The target is a translation elongation factor EFTu/EF1A C-terminal domain-containing protein from Bacteroidota.

Target sequence: MVNDLIIIKASLSMKKTEDGGRKSGFLSGYRPSHVFEMPTDLSNLKTYIGDIQFEGQELFYPGETKIVTVRFLRHPAIEKHIRVGQKWFINEGAITLGTGEILEVLT

Starting minibinder sequence: DKYREAARKIAEAGKNKEDVEVEVDNITVTHSKLGLLSISRKDEEGNRNWSMKVKGLTEEVAEKILRLAKEGGPEANEELDKVLFEYQDEQ

The two are predicted to dock like this:
Amino acid sequence: MVNDLIIIKASLSMKKTEDGGRKSGFLSGYRPSHVFEMPTDLSNLKTYIGDIQFEGQELFYPGETKIVTVRFLRHPAIEKHIRVGQKWFINEGAITLGTGEILEVLT
Amino acid sequence: DKYREAARKIAEAGKNKEDVEVEVDNITVTHSKLGLLSISRKDEEGNRNWSMKVKGLTEEVAEKILRLAKEGGPEANEELDKVLFEYQDEQ
Repeated sequence: MVNDLIIIKASLSMKKTEDGGRKSGFLSGYRPSHVFEMPTDLSNLKTYIGDIQFEGQELFYPGETKIVTVRFLRHPAIEKHIRVGQKWFINEGAITLGTGEILEVLT
Repeated sequence: DKYREAARKIAEAGKNKEDVEVEVDNITVTHSKLGLLSISRKDEEGNRNWSMKVKGLTEEVAEKILRLAKEGGPEANEELDKVLFEYQDEQ
């Protein structure tokens, strides 16, 4: 059986609401668009699926920076991006709401 | 039923490359003309649970997506991830 998941630890920084971020916080299990390459033409946007996990039942609020676990669905095209120090974007649609930086590749 | 009707609207928007927003129970789905899909639950006050670029969704697949989003919980969420993975648009 092929591994279905790539699991990383990352520092996730979400934009403040007044800077164009989300209007509300999100719970663990949030599944935004993960974007590693921001194209000039949005028709070329590539997105990847991964849930953002953190401990507790509290919300991750706009403007916060936290250490999280991300579980990406393994796709050949994402693998070149999965390395310590890689930065990427957290989007909902065309709107960038935050950024992440990979701290550790767990599997 | 209301899930099949919502699914039909989503599939038609995908096929016709149109913007659509549908709401069924506590679930809101938006689909842009560029294929940017967002699925959120109403009780999260605009909190979006999935967002990704998708290629054309059939009515049957859109209905499966909606029903998994309604069901919720870790197992349904993971199955929804796999369905969306199959339909993601990578160019």

Every structure here is a prediction, and every effect on binding is computed from those models rather than measured.

Q: What happens when the starting binder takes K53F in strand 4 and D89W in the loop near its C-terminus?

A: Computed binding drops steeply. Binder K53 lies against target S43 and L45 and hydrogen-bonds to the S43 backbone, while binder D89 only grazes L45. The variant cannot be placed reliably on the target. Phenylalanine lacks lysine's donor group, which may matter, but either substitution could be responsible.

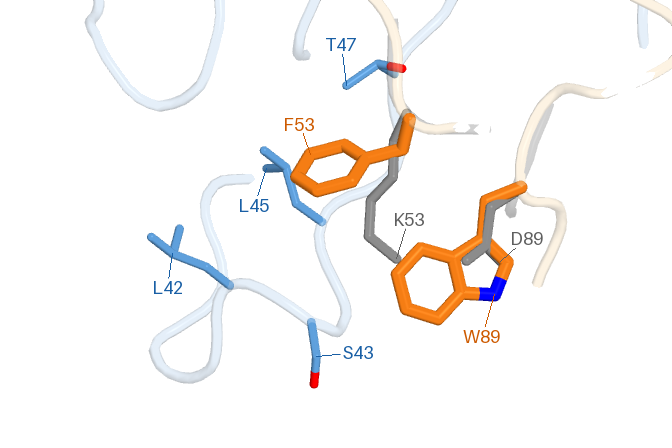
K53F and D89W near target L42, S43, L45 and T47, with old side chains in gray, new ones in orange and target residues in blue. These views use one predicted model apiece and draw its polar contacts as dashes; the description keeps to bonds found in a majority of the models.

Q: How does R48H, in binder strand 4, compare with the start?

A: It ranks about the same. The arginine has no consistent partner in this model, and histidine only brushes target L27, so little seems to be lost or gained. The start remains the incumbent, the best design so far.

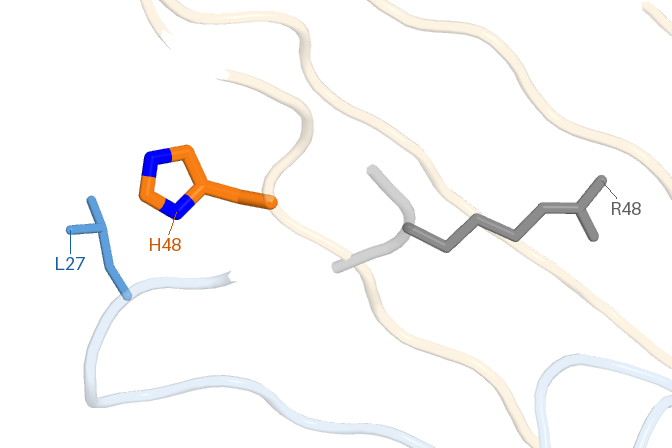
R48H beside target L27, with the old binder overlaid on the new pose.

Q: What does E90L do in the binder's C-terminal loop?

A: Computed binding goes up sharply, and E90L is carried forward. Glutamate touches and hydrogen-bonds to target H75. Leucine gives up that bond but nestles against target K46, Y48 and H75, and binder L84 now meets target I49. The aromatic rings and the lysine's hydrocarbon stem probably suit a nonpolar partner better than a carboxylate.

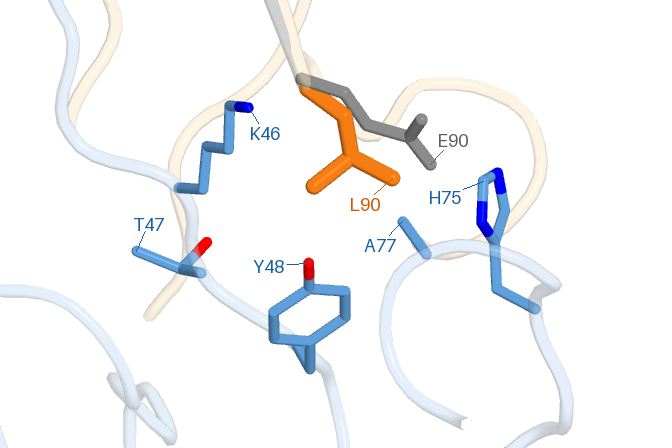
E90L among target K46, T47, Y48, H75 and A77.

Q: How does the binder fare with S51K in strand 4 and D81I in helix 3?

A: It ranks far worse than the incumbent, with no dependable bound structure. Binder S51 pairs its backbone with target R31 and S33 and hydrogen-bonds to S33 and the G93 backbone. Binder D81 forms a salt bridge with R31. Lysine may crowd the strand pairing, and isoleucine cannot keep the bridge, but this step does not separate the effects.

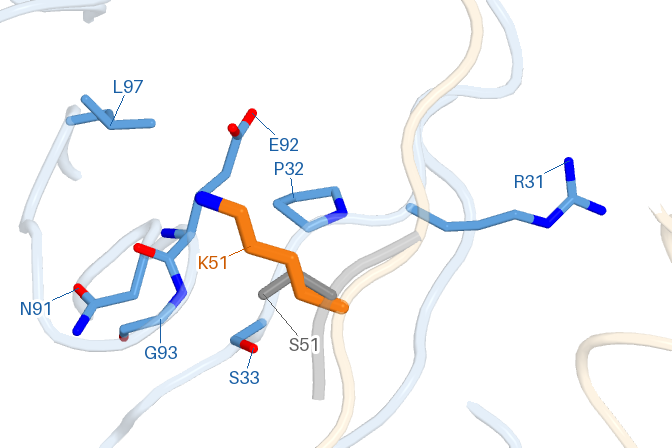
S51K overlaid on the earlier pose, near target R31, P32, S33, E92 and G93.

Q: What follows from E45D in a binder loop together with E78A in helix 3?

A: Computed binding goes down. Binder E45 skims target L27 and L59, and aspartate reaches only L27. Binder E78 skims target R31 and R71, whereas alanine finds no lasting partner. Such faint contacts do not readily explain the decline.

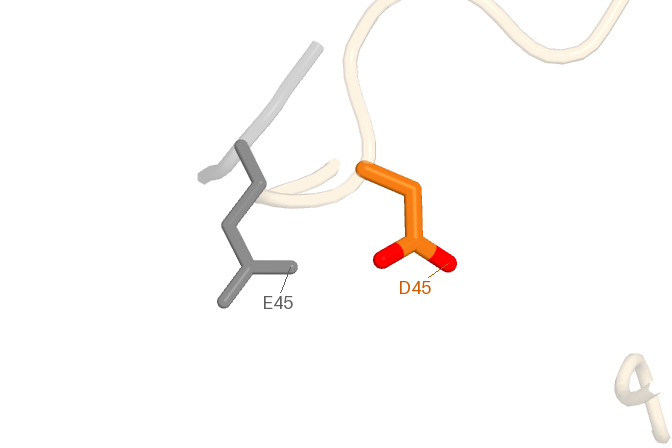
E45D with the old binder overlaid on the new pose and no target residue near enough to draw.

Q: Does L34M, in a loop of the binder, change the ranking?

A: Yes, the variant ranks worse. Leucine rests against target L42 and S43, while methionine keeps only L42. Both are hydrophobic, so shape is the likely difference: branched leucine seems to fit this helical patch better than a flexible, unbranched chain.

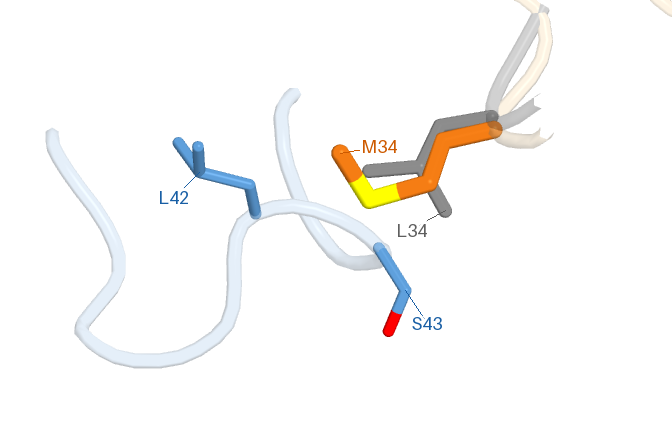
L34M next to target L42 and S43.

Q: Suppose the binder takes E45S in a loop, N47V in strand 4 and L84W in helix 3. What then?

A: Computed binding falls a long way, and no convincing complex emerges. Binder E45 and N47 make only glancing contacts in the incumbent, but L84 sits against target I49. Tryptophan may be too bulky there, although the other substitutions cannot be ruled out.

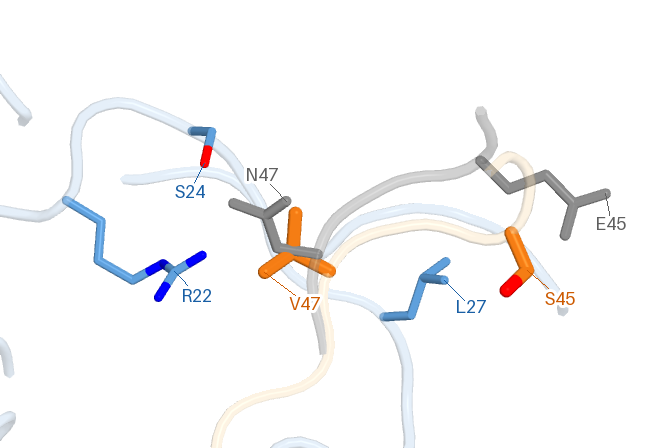
N47V and E45S overlaid on the earlier pose, near target R22, S24 and L27.

Q: What is the effect of L36W in binder strand 3 with S51W in strand 4?

A: The pair ranks far worse and leaves the binding mode uncertain. Binder L36 covers target G93 and A94, and binder S51 hydrogen-bonds to the same target loop. Large rings in this confined region could push the paired strands apart.

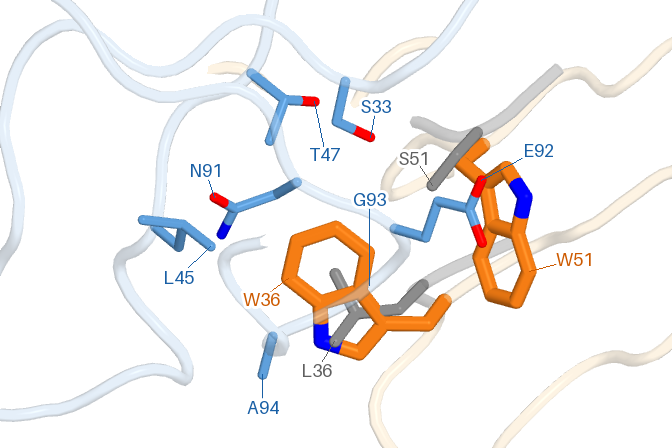
S51W and L36W near target S33, L45, T47, E92, G93 and A94.

Q: Where does N47L, alone in binder strand 4, leave the design?

A: Computed binding is essentially unchanged, and the incumbent stays. Asparagine lightly touches target R22, S24, F26 and L27, and leucine does much the same without F26. Binder F85 also loses contact with target I49. A nonpolar side chain apparently finds little to grip at position 47.

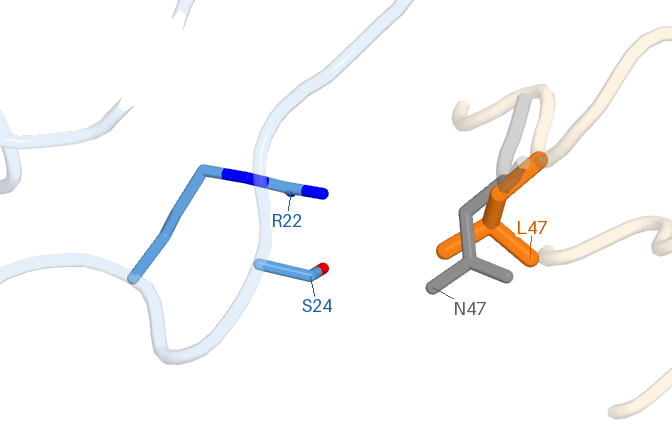
N47L beside target R22 and S24.

Q: How do S51D in strand 4 and E78W in helix 3 affect the binder?

A: It ranks better, and both substitutions join the incumbent. Aspartate preserves serine's pattern: backbone pairing with target R31 and S33, packing with P32 and E92, and hydrogen bonds to S33 and G93. Binder W78 lies against target L5 and L73, where glutamate only grazes R31 and R71. Binder L36 loses target A94 in this model. The added hydrophobic contact is a plausible source of the gain, though neither substitution is tested alone.

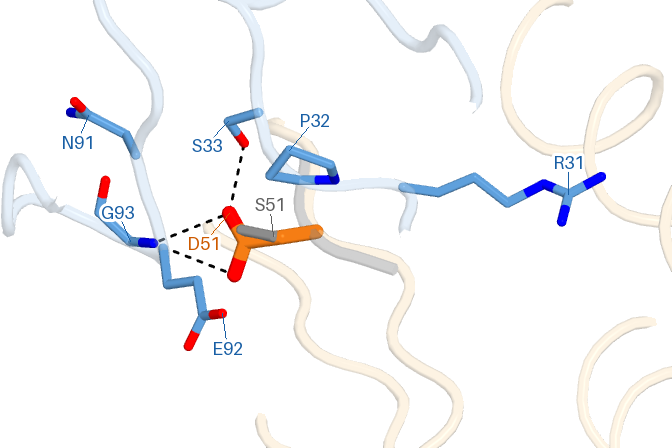
S51D among target R31, P32, S33, N91, E92 and G93.

Q: What comes of D51H in binder strand 4 combined with F85D in helix 3?

A: Computed binding goes down heavily, and the prediction settles on no trustworthy arrangement. Histidine may be too large for the site that binder D51 occupies beside target S33. Meanwhile, a short, charged side chain replaces the binder's F85 ring, which covers target I49, L73, R74 and H75. Either change could unsettle the interface.

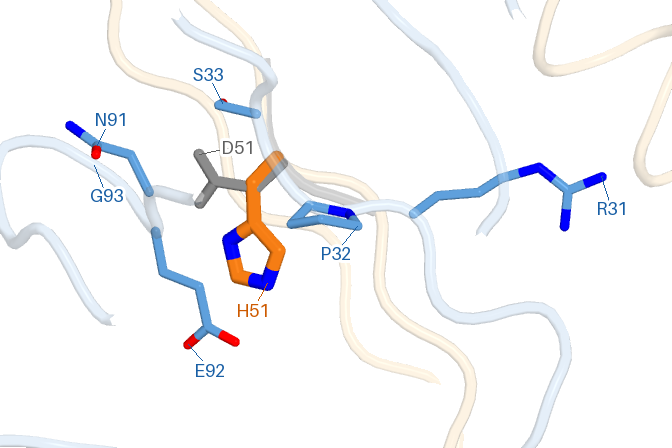
D51H among target R31, P32, S33, N91, E92 and G93.

Q: This step places N47E, N49F and M52V along binder strand 4. How does it rank?

A: It ranks better and becomes the incumbent. Binder E47 forms a salt bridge with target R22, where asparagine has no stable contact. Binder F49 keeps the backbone bond to target R31 and extends its packing from Y30 to E92. Binder V52, a residue type well suited to strands, retains methionine's contacts with target S33 and I49. Nearby, binder W50 gains target I49, while binder D81 loses it and sits near the target's own negatively charged D51. Charge pairing and broader packing may both help, but the credit belongs to the set.

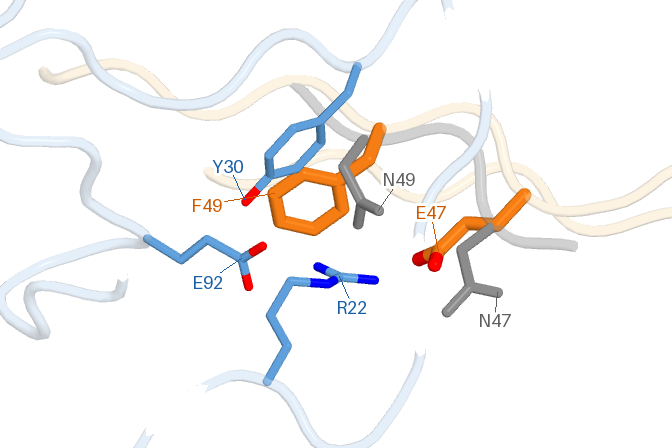
N49F and N47E near target R22, Y30 and E92.

Q: And if the same binder strand takes R48K, F49Y and K53L?

A: The result ranks far worse. Binder K48 keeps the hydrogen bond to target S28 but loses G29, and Y49 makes the same contacts as phenylalanine. Binder L53 holds on to target T47 but gives up lysine's hydrogen bonds to the S43 and L45 backbones, along with its packing on L45. Binder F85 and L90 also lose target R74 and K46 respectively, though binder Q88 gains a bond to T47. Losing lysine 53 is a likely contributor, consistent with the K53F step, but neither step isolates it.

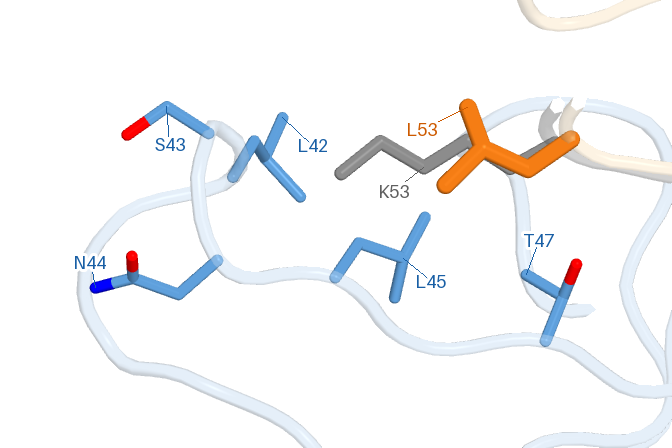
K53L near target L42, S43, N44, L45 and T47.

Q: What do Q88I and D89M do in the binder's C-terminal loop?

A: They bring computed binding down. Binder Q88 hydrogen-bonds to the backbone of target I49, whereas isoleucine can only lean against that residue. Binder position 89 stays at the fringe of target L45 and K46, and I49 trades binder W50 for D81. The extra hydrocarbon apparently does not repay the lost hydrogen bond.

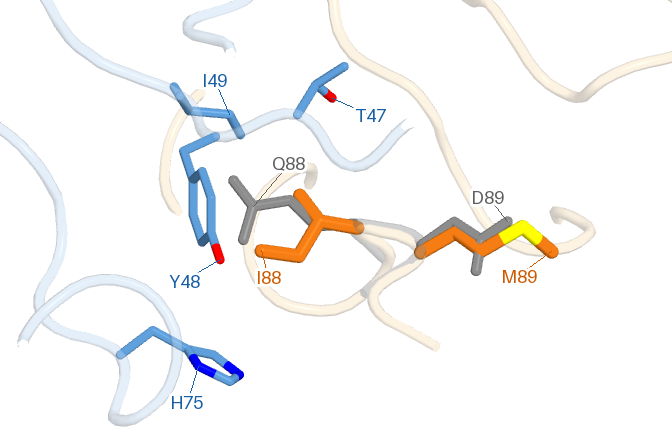
Q88I and D89M near target T47, Y48, I49 and H75.

Q: How does the binder respond to F85L in helix 3?

A: It ranks roughly level with the incumbent, which is retained. Leucine keeps target L73 and H75 but loses R74. Binder W50 and L84 lose target I49, while binder D81 gains target L73 and binder Q88 bonds to the target's T47 backbone. These shifts may offset each other, and the ring seems dispensable.

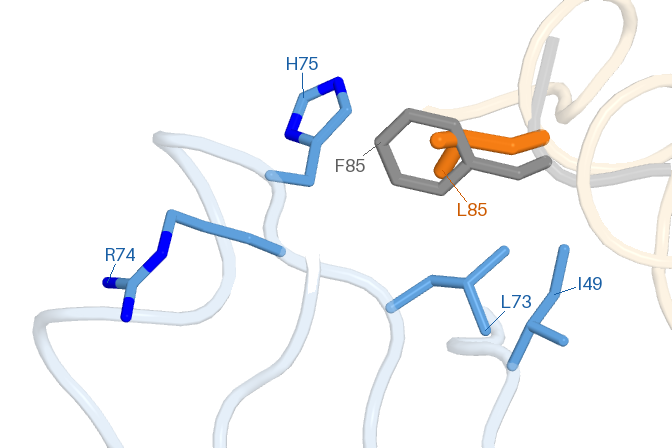
F85L among target I49, L73, R74 and H75.

Q: What about F85K at that same binder position?

A: Computed binding again hardly moves, so phenylalanine stays. Lysine lies along target L73 and hydrogen-bonds to the R74 backbone. The surrounding contacts shift as with leucine, and binder W78 also reaches target D4. Lysine's long stem can probably stand in for some of the nonpolar packing.

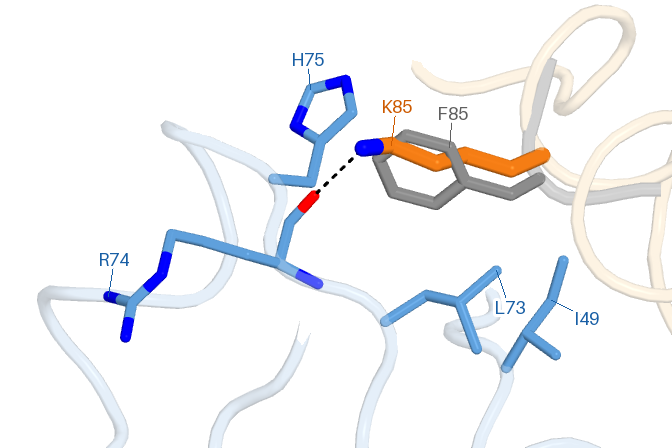
F85K among target I49, L73, R74 and H75.

Q: What results from E47L in binder strand 4 with D81L and F85I in helix 3?

A: Computed binding goes down by a wide margin. The leucines remove the salt bridges from binder E47 to target R22 and from binder D81 to target R31. Binder L81 touches target I49 instead, and I85 covers target I49 and L73 but not R74 or H75. Binder R48 also loses its bond to target S28, and binder K53 its packing on target L45. Leaving the target's arginines without these partners is the likeliest explanation, though the substitutions are not separated.

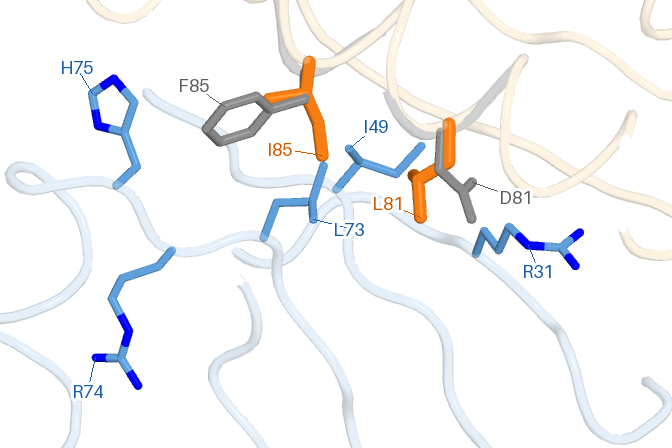
F85I and D81L near target R31, I49, L73, R74 and H75.

The best design overall carries N47E, N49F, S51D, M52V, E78W and E90L, and its predicted binding ranks far better than the start's.

Final sequence: DKYREAARKIAEAGKNKEDVEVEVDNITVTHSKLGLLSISRKDEEGERFWDVKVKGLTEEVAEKILRLAKEGGPEANWELDKVLFEYQDLQ

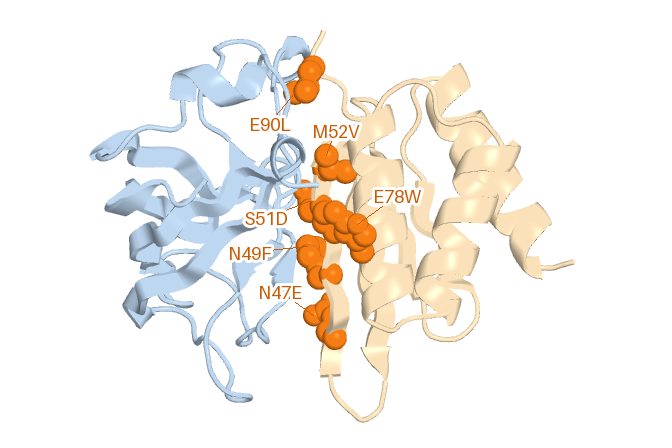
The whole final complex, with the target in pale blue, the binder in pale orange and side chains that differ from the start as orange spheres.

The predictions favor a binder whose strand 4, from positions 49 to 53, makes backbone hydrogen bonds with target R31, S33 and T47. Binder position 51 suits a small polar side chain, serine or aspartate, and position 53 a lysine that can reach the backbone of target S43 and L45. The best model has acidic residues at binder 47 and 81 facing target R22 and R31, and a glutamine at 88 bonding to the backbone of target I49.

Around this polar framework, the models favor well-fitted hydrophobic contacts. The clearest is leucine at binder 90, against target K46, Y48 and H75. Leucine also outranks methionine at binder 34. Binder W78 on target L5 and L73, and binder F49 on target Y30 and E92, have support only in combinations. Binder position 85 is more permissive, accepting phenylalanine, leucine or lysine against target L73.

The predictions argue against bulky residues at binder 51, nonpolar replacements for binder K53, D81 or Q88, and possibly tryptophan at 84. Each of these cautions comes from steps with several substitutions, but together they suggest adding nonpolar surface where the target has room for it, while preserving the strand pairing, the salt bridges and the hydrogen bonds to the target's backbone.